Client: A histidine stands out beside the hydrophobic strand residues of my target, a porin domain-containing protein from Pseudomonadota.

The target sequence is: MSSKTKYLSAVITAALLVPSMSYAQSNFSYDFFDVGVSSTTGDDDSFTSLDANASMEINNDHYLTATIQTDIASGVTSNEIGVGIGAYKSSSEDTDYYSRAGIKHGKENGSSQQTLNVGFGARYQMSDTVELKGGIDVLFSTAEESSGVAGHIAAMYKIDDKIQVGGSVTTDGDTAETRIFTRVSTL

My starting 63-residue minibinder is: DERKEIGIKAYKAIAEEIIEDLEEKLEENDDDDDNKFILKIAKKMVEFVDSGDFNEFFELLLQ

Here is the predicted structure of the unmutated complex.
């Protein structure tokens, strides 16, 4: 049994457990739009990207996402679009757990690739104005016929009820993406 | 509501773009099992809008 199969099974099992954890009302918004700038560093190069992300709750505990990302610092246009689904459950007044899955389509060096992600994580209200978020995703990419595991940590500051600013780091051990973003949330 | 309809249309439009690219790639090489699996997932993500069944979707991933 390959190690990829073990990781995928574990992440999927954890993701299926999240919806059954709690019945508490969520204090986190899953209706939002954000835009950000990121810097990704890896073995060979670094590059800068612009991105936009949207999330929309479709019922009391599920949501849809969409993403667009474009490279702004390279000589070659690199674009990515994606969609996703998620589920969340509140475990307490200050903590939500979530699970998610998504696909992304991108072009790099004239070749296209698709990436599937499956993951889970938590959102934690550290204070009235500061949210922390962290999670893990398993990634499969068609271009490399491989899978990887990425970790994500983010912090977000509420300017007011609707507008937040934040930063995040996502890494798979080989590359790291650092992002700053502004989010508009609706309730 | 009107905002929800617009959001659903945008989600579906992006998902259909991905599906179209995958179908085009599979016309060139119909033995690509990875692209076949991802195409199945993409189509299910469009269906998710109507079903809302997150557990059904994740059970597909275990196949």
């Amino acid at each position: 049994m390959s190690s990829k199969t073990k990781y995928l099974s574990a992440v999927i099992t954890a993701a299926l457990l999240v919806p059954s954890m709690s019945y508490a009302q969520s204090n986190f918004s899953y209706d939002f739009f954000d835009v950000g700038v990121s810097s990704t560093t890896g073995d060979d190069d670094s590059f800068t990207s612009l991105d936009a992300n949207a999330s929309m709750e479709i019922n009391n505990d599920h949501y849809l996402t969409a993403t667009i990302q474009t490279d702004i610092a390279s000589g070659v246009t690199s674009n990515e679009i994606g969609v996703g689904i998620g589920a969340y459950k509140s475990s307490s007044e200050d903590t939500d757990y979530y699970s998610r899955a998504g696909i992304k389509h991108g072009k790099e060096n004239g070749s296209s690739q698709q990436t599937l992600n499956v993951g889970f994580g938590a959102r934690y209200q550290m204070s009235d104005t500061v949210e922390l978020k962290g999670g893990i995703d398993v990634l499969f990419s068609t271009a490399e016929e491989s899978s990887g595991v990425a970790g994500h940590i983010a912090a977000m500051y509420k300017i007011d009820d609707k507008i937040q600013v934040g930063g995040s780091v996502t890494t798979d051990g080989d590359t790291a993406e650092t992002r700053i973003f502004t989010r508009v949330s609706t309730l | 509501d009107e905002r929800k309809e617009i959001g659903i249309k945008a989600y579906k439009a992006i998902a259909e773009e991905i599906i179209e690219d995958l179908e085009e790639k599979l016309e060139e090489n119909d033995d690509d099992d990875d692209n076949k699996f991802i195409l199945k997932i993409a189509k299910k993500m469009v269906e998710f809008v109507d079903s809302g069944d997150f557990n059904e979707f994740f059970e597909l991933l275990l196949q």

Consultant: That is target H105. Every structure and outcome here reflects how a prediction sees the interface, not a laboratory measurement. Your starting binder, our first working design, has no reliable placement on the target.

Client: What does E17→L/D34→N/F54→Y do to the strength of the complex?

Consultant: It strengthens the predicted complex and becomes the working design. N34, in helix 2, hydrogen-bonds to the backbone of target S141. Loop residue Y54 rests against target H62, G86 and A87 and hydrogen-bonds to S99. L17, in helix 1, has no consistent partner. No single edit can take the credit.

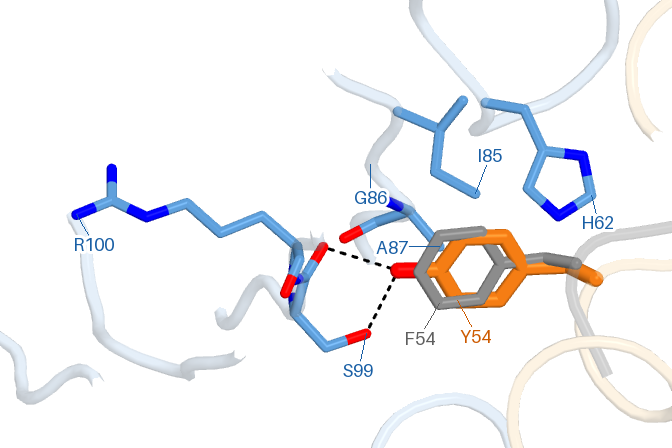
F54→Y near target H62, A87 and S99, with the old side chain gray, the new one orange and target residues blue. Each close-up shows one of several predicted models, with close polar atoms joined by dashes; the text follows the consensus of the predictions, so the two can differ.

Client: Is the D32→N variant a poorer binder?

Consultant: No, it is predicted to be equivalent, and we leave it out. Neutralizing this loop residue removes a negative charge near target E145, but that repulsion apparently costs little.

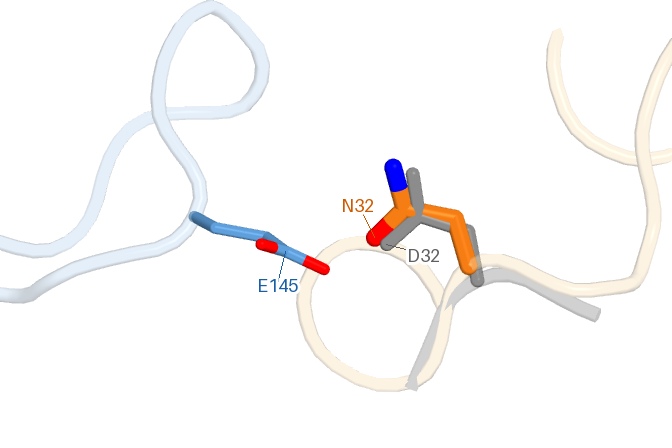
D32→N beside target E145.

Client: Does I18→H still hold onto the target as well?

Consultant: No, it is expected to hold less well. I18, in helix 1, nestles against target I103, K104 and H105, whereas histidine leaves the binder without a dependable pose. A polar ring probably suits that spot poorly, so I18 stays.

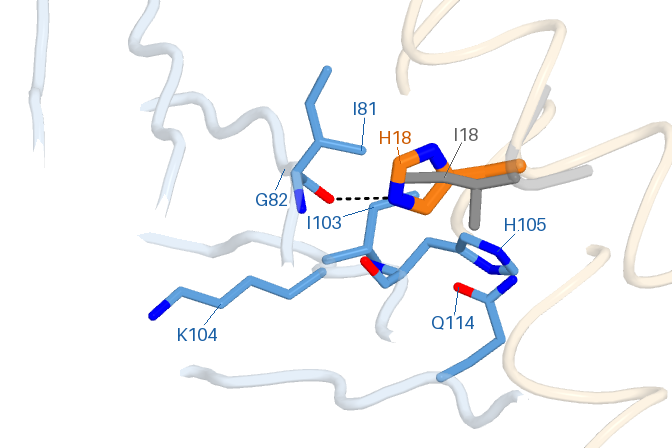
I18→H near target I103, K104 and H105.

Client: What verdict would you give K4→R/F37→H/F57→Y?

Consultant: Very unfavourable; predicted binding falls sharply, so we discard it. K4 in helix 1 meets target M56 and I58, F37 in helix 2 meets L8 and L116, and F57 in helix 3 meets I85 and A101. The variant cannot be placed reliably. Added polarity against these hydrophobic partners may be responsible.

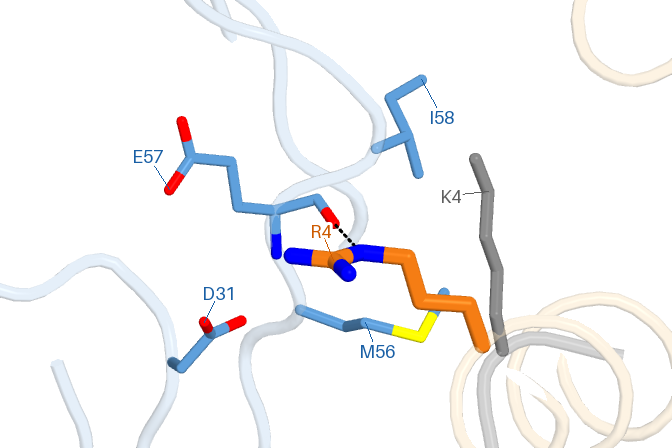
K4→R near target M56 and I58.

Client: Would A15→W bind any differently?

Consultant: Yes, more weakly in the prediction, so A15 stays. This helix 1 alanine just grazes target V83, and with tryptophan no convincing pose emerges. There may be too little room.

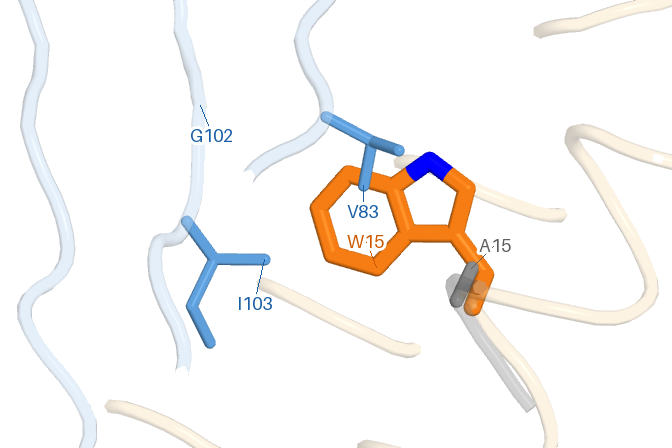
A15→W near target V83, G102 and I103.

Client: Can K4→A/D32→N be regarded as beneficial?

Consultant: No, it is computed to be inconsequential and is not kept. A4 only brushes target M56, giving up lysine's packing, while N32 hydrogen-bonds to the backbone of target T142. The lysine seems dispensable.

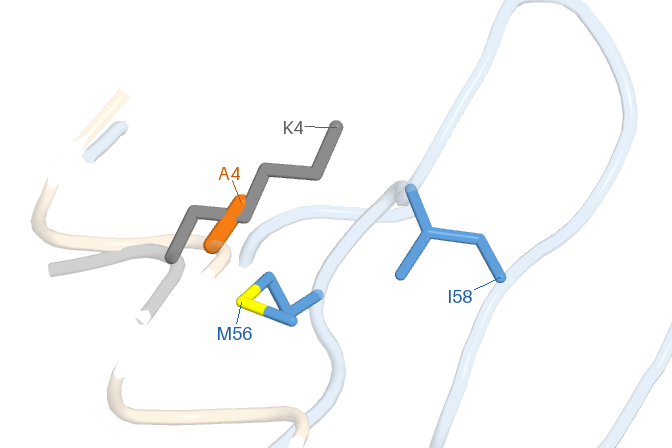
K4→A beside target M56 and I58.

Client: What does K4→I do to the complex?

Consultant: It strengthens predicted binding and joins the working design. I4 keeps the contact with target I58, though not M56. An uncharged, branched side chain plausibly suits that hydrophobic neighbour better. Elsewhere, binder F37 gains target F140, while binder M45 and F48 lose some packing.

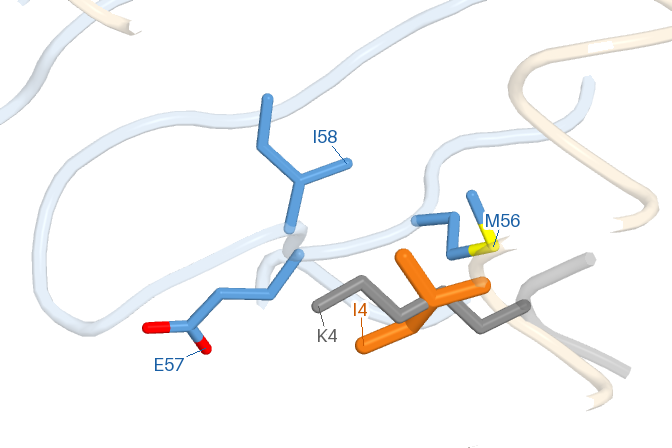
K4→I near target M56, E57 and I58.

Client: Is G7→D/Y11→K/Y54→E a poorer binder?

Consultant: Yes, far poorer by prediction, and we drop it. In helix 1, G7 skims target M56 and L64, and Y11 covers L64, V83, G84 and I85. Y54 both packs and hydrogen-bonds. Putting charges on these largely nonpolar surfaces probably explains why the pose becomes uncertain, though this round cannot separate the edits.

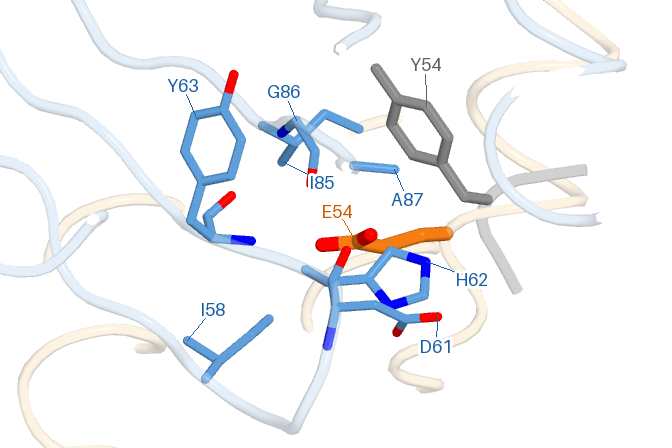
Y54→E laid onto the earlier design's pose, near target H62, I85 and A87.

Client: Does D21→E/N35→I hold on as well as before?

Consultant: Yes, and even better as modelled, so both carry forward. E21, in helix 1, still lies against target H105 but loses aspartate's hydrogen bonds to S112 and Q114. I35, in helix 2, touches target T142 as asparagine does. The benefit may be indirect, since binder K25, N34 and A42 gain contacts.

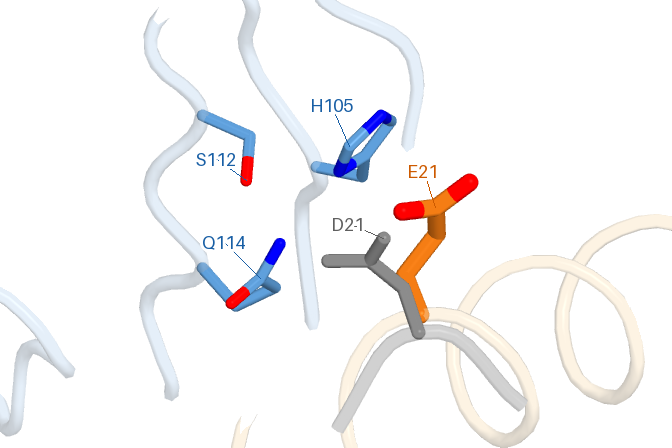
D21→E near target H105, S112 and Q114.

Client: What is your verdict on Y11→R?

Consultant: Strongly unfavourable; computed binding drops a long way, and Y11 stays. Its packing around target L64 and V83 gives way to an unsettled pose. This lone edit suggests that the patch tolerates charge badly.

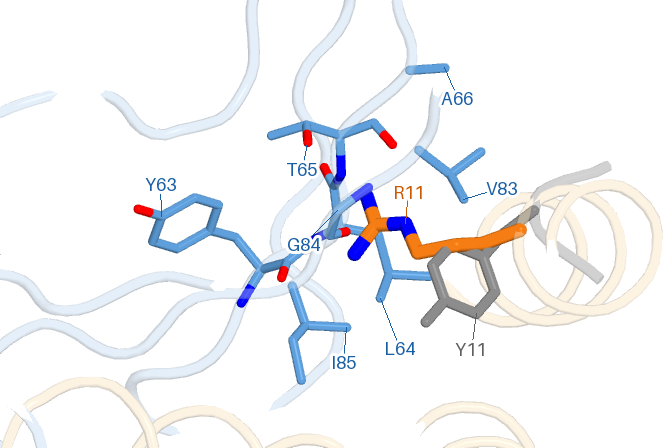
Y11→R laid onto the earlier design's pose, near target L64, V83 and I85.

Client: Would K25→S/Y54→I bind any differently?

Consultant: No, essentially no differently in the prediction, so neither is adopted. K25, in helix 1, hydrogen-bonds to target S112, whereas serine merely grazes Q114. I54 still lies against target H62, I85 and A87 but loses the bonds to S99. Those bonds may be dispensable, or offset by new contacts from binder M45 and G52.

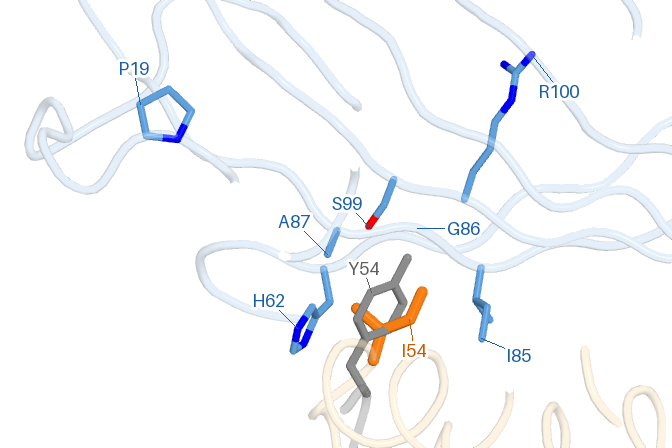
Y54→I near target H62, I85, A87 and S99.

Client: Is Y11→I/I14→E beneficial?

Consultant: No, it is predicted to be detrimental, and we set it aside. I11 retains target L64 and V83 but loses G84 and I85. E14, in helix 1, stays against target I81 and V83 and adds a hydrogen bond to H105. A charge beside hydrophobic residues may cost more than that bond returns, but neither edit is isolated.

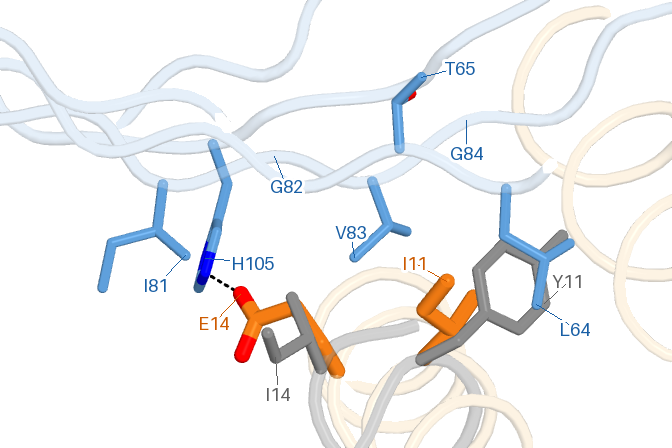
Y11→I/I14→E near target L64, I81, V83 and H105.

Client: What does K25→R/F58→A do to the complex?

Consultant: It weakens modelled binding, so the working design stands. R25 keeps lysine's contacts and adds a hydrogen bond to target Q114. In helix 3, F58 reaches target A15, R100 and V118, while alanine meets only L16. Losing the ring is the likelier cause, though unproven.

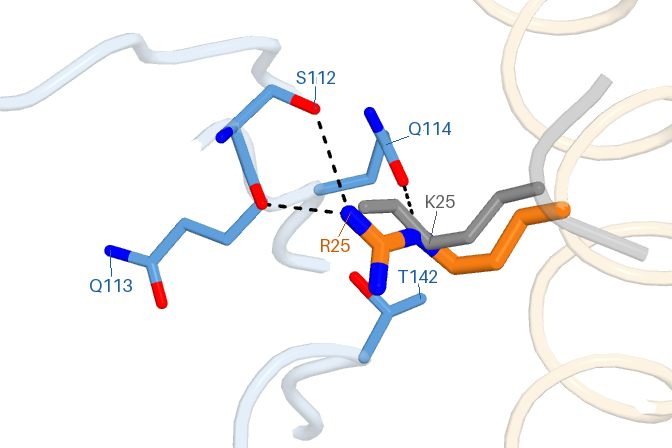
K25→R near target S112, Q114 and T142.

Client: Is I8→F/I38→Y a poorer binder?

Consultant: Yes, it is expected to be much poorer and is discarded. I8, in helix 1, lightly brushes target M56 and L64, and I38, in helix 2, sits among target L116, F140, S141 and T142. With both rings there is no trustworthy pose, perhaps because one or both crowd the interface.

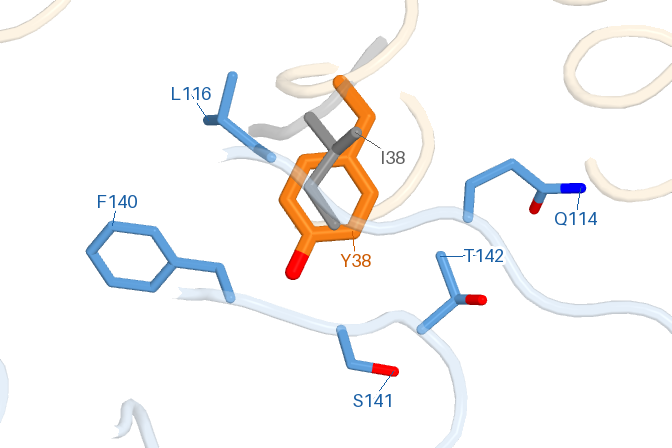
I38→Y near target L116, F140 and T142.

Client: Does E23→K hold on as well?

Consultant: Yes, and even better by prediction, so we keep it. Neither side chain at this helix 1 position steadily touches the target. Binder Y54 regains a hydrogen bond to the backbone of target R100, but the contacts do not really explain the gain.

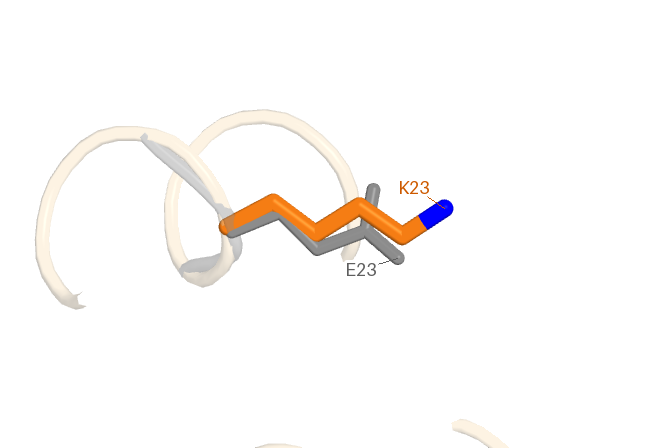
E23→K, with no target residue close enough to draw.

Client: How would you judge Y11→V/F37→A/I41→V?

Consultant: Favourable; predicted binding goes up, and all three carry forward. V11 keeps target L64 and V83 while releasing G84 and I85. In helix 2, A37 keeps target F140 but loses L116, and V41 adds target L8 to its L116 contact. Smaller side chains may let the helices settle differently: binder L17 now reaches target H105, and I18 reaches target Q114.

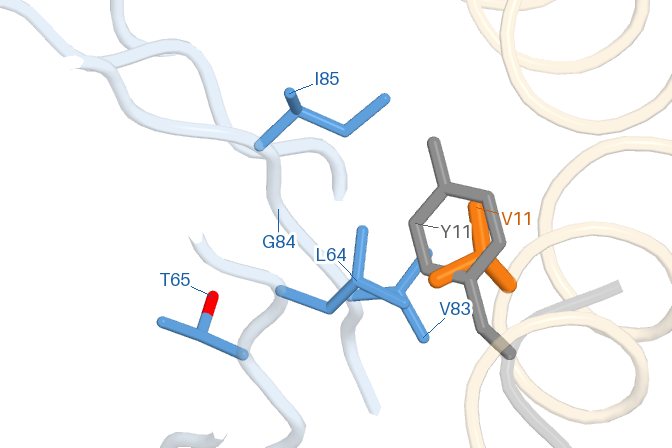
Y11→V near target L64, V83 and I85.

Client: Would I14→V/I18→V/E56→L change binding?

Consultant: Not appreciably, as computed, so we leave them out. V14 loses target I81 but keeps G82 and V83, and V18 loses target K104 and H105 but keeps I103 and Q114. Loop position 56 skims target H62 either way. Modest hydrophobic trimming appears tolerated.

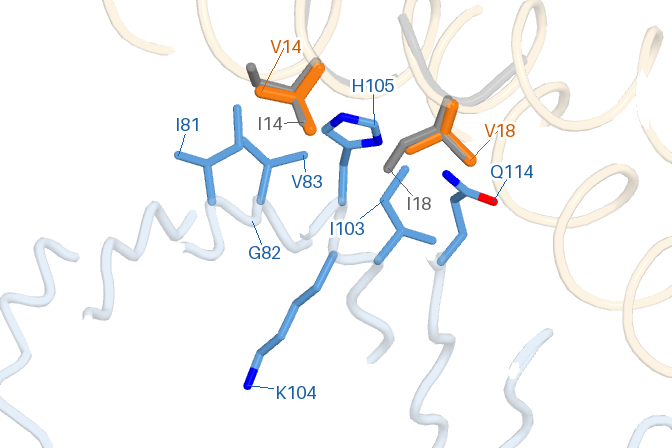
I14→V/I18→V near target I81, V83, I103 and H105.

Client: Can L17→S be regarded as beneficial?

Consultant: No, it is predicted to be highly detrimental, so L17 stays. Leucine leans on target H105, while serine finds no lasting partner, and binder I14, I18 and N34 also lose contacts. Leucine may support the surrounding packing, and serine also favours helices less.

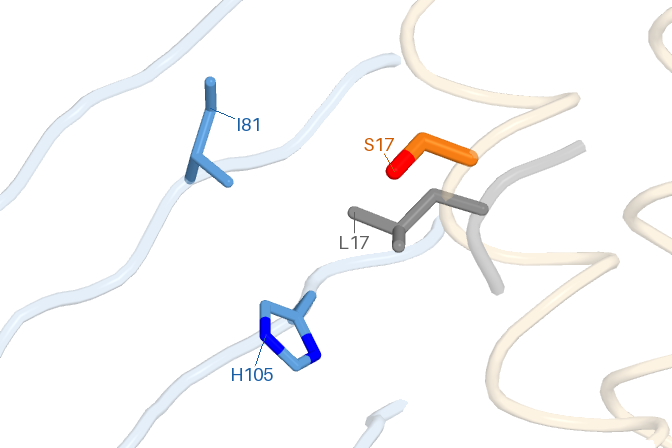
L17→S near target I81 and H105.

Client: Which design comes out best overall?

Consultant: The one carrying K4→I/Y11→V/E17→L/D21→E/E23→K/D34→N/N35→I/F37→A/I41→V/F54→Y. It is predicted to bind far better than the start, with a confidently modelled interface.

Its sequence is: DERIEIGIKAVKAIAELIIEELKEKLEENDDDDNIKAILKVAKKMVEFVDSGDYNEFFELLLQ

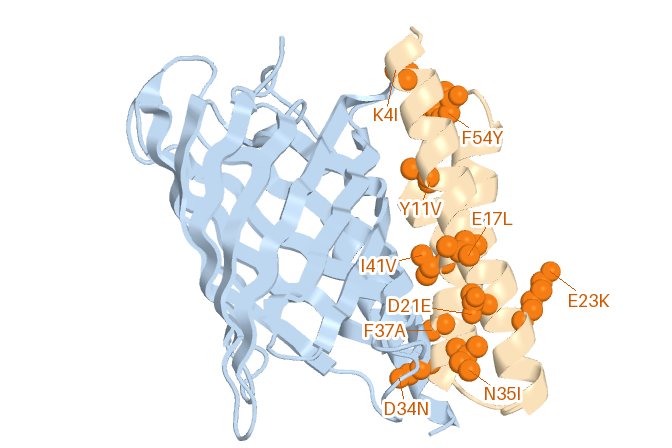
The final complex, with the target pale blue, the binder pale orange and side chains that differ from the start as orange spheres.

Client: What does this target want from a binder?

Consultant: The predictions favour aliphatic side chains along helix 1: I4 on target I58, V11 and I14 around target V83, and L17 and I18 beside target H105. In helix 2, they favour compact A37, I38 and V41 around target L116 and F140, with M45 spanning target I85 to I103. Helix 3 supplies aromatic F57 and F58, on target I85 and around A101 respectively. Polar binder residues such as K25 and N34 provide hydrogen bonds, though extra bonds alone do not ensure a gain.

The predictions disfavour charge at binder position 11, polar replacements at 17 and 18, and bulk at 15. With less certainty, because the edits come in groups, they also discourage charge at 7, 14 or 54, rings at 8 or 38, and removing the ring at 58.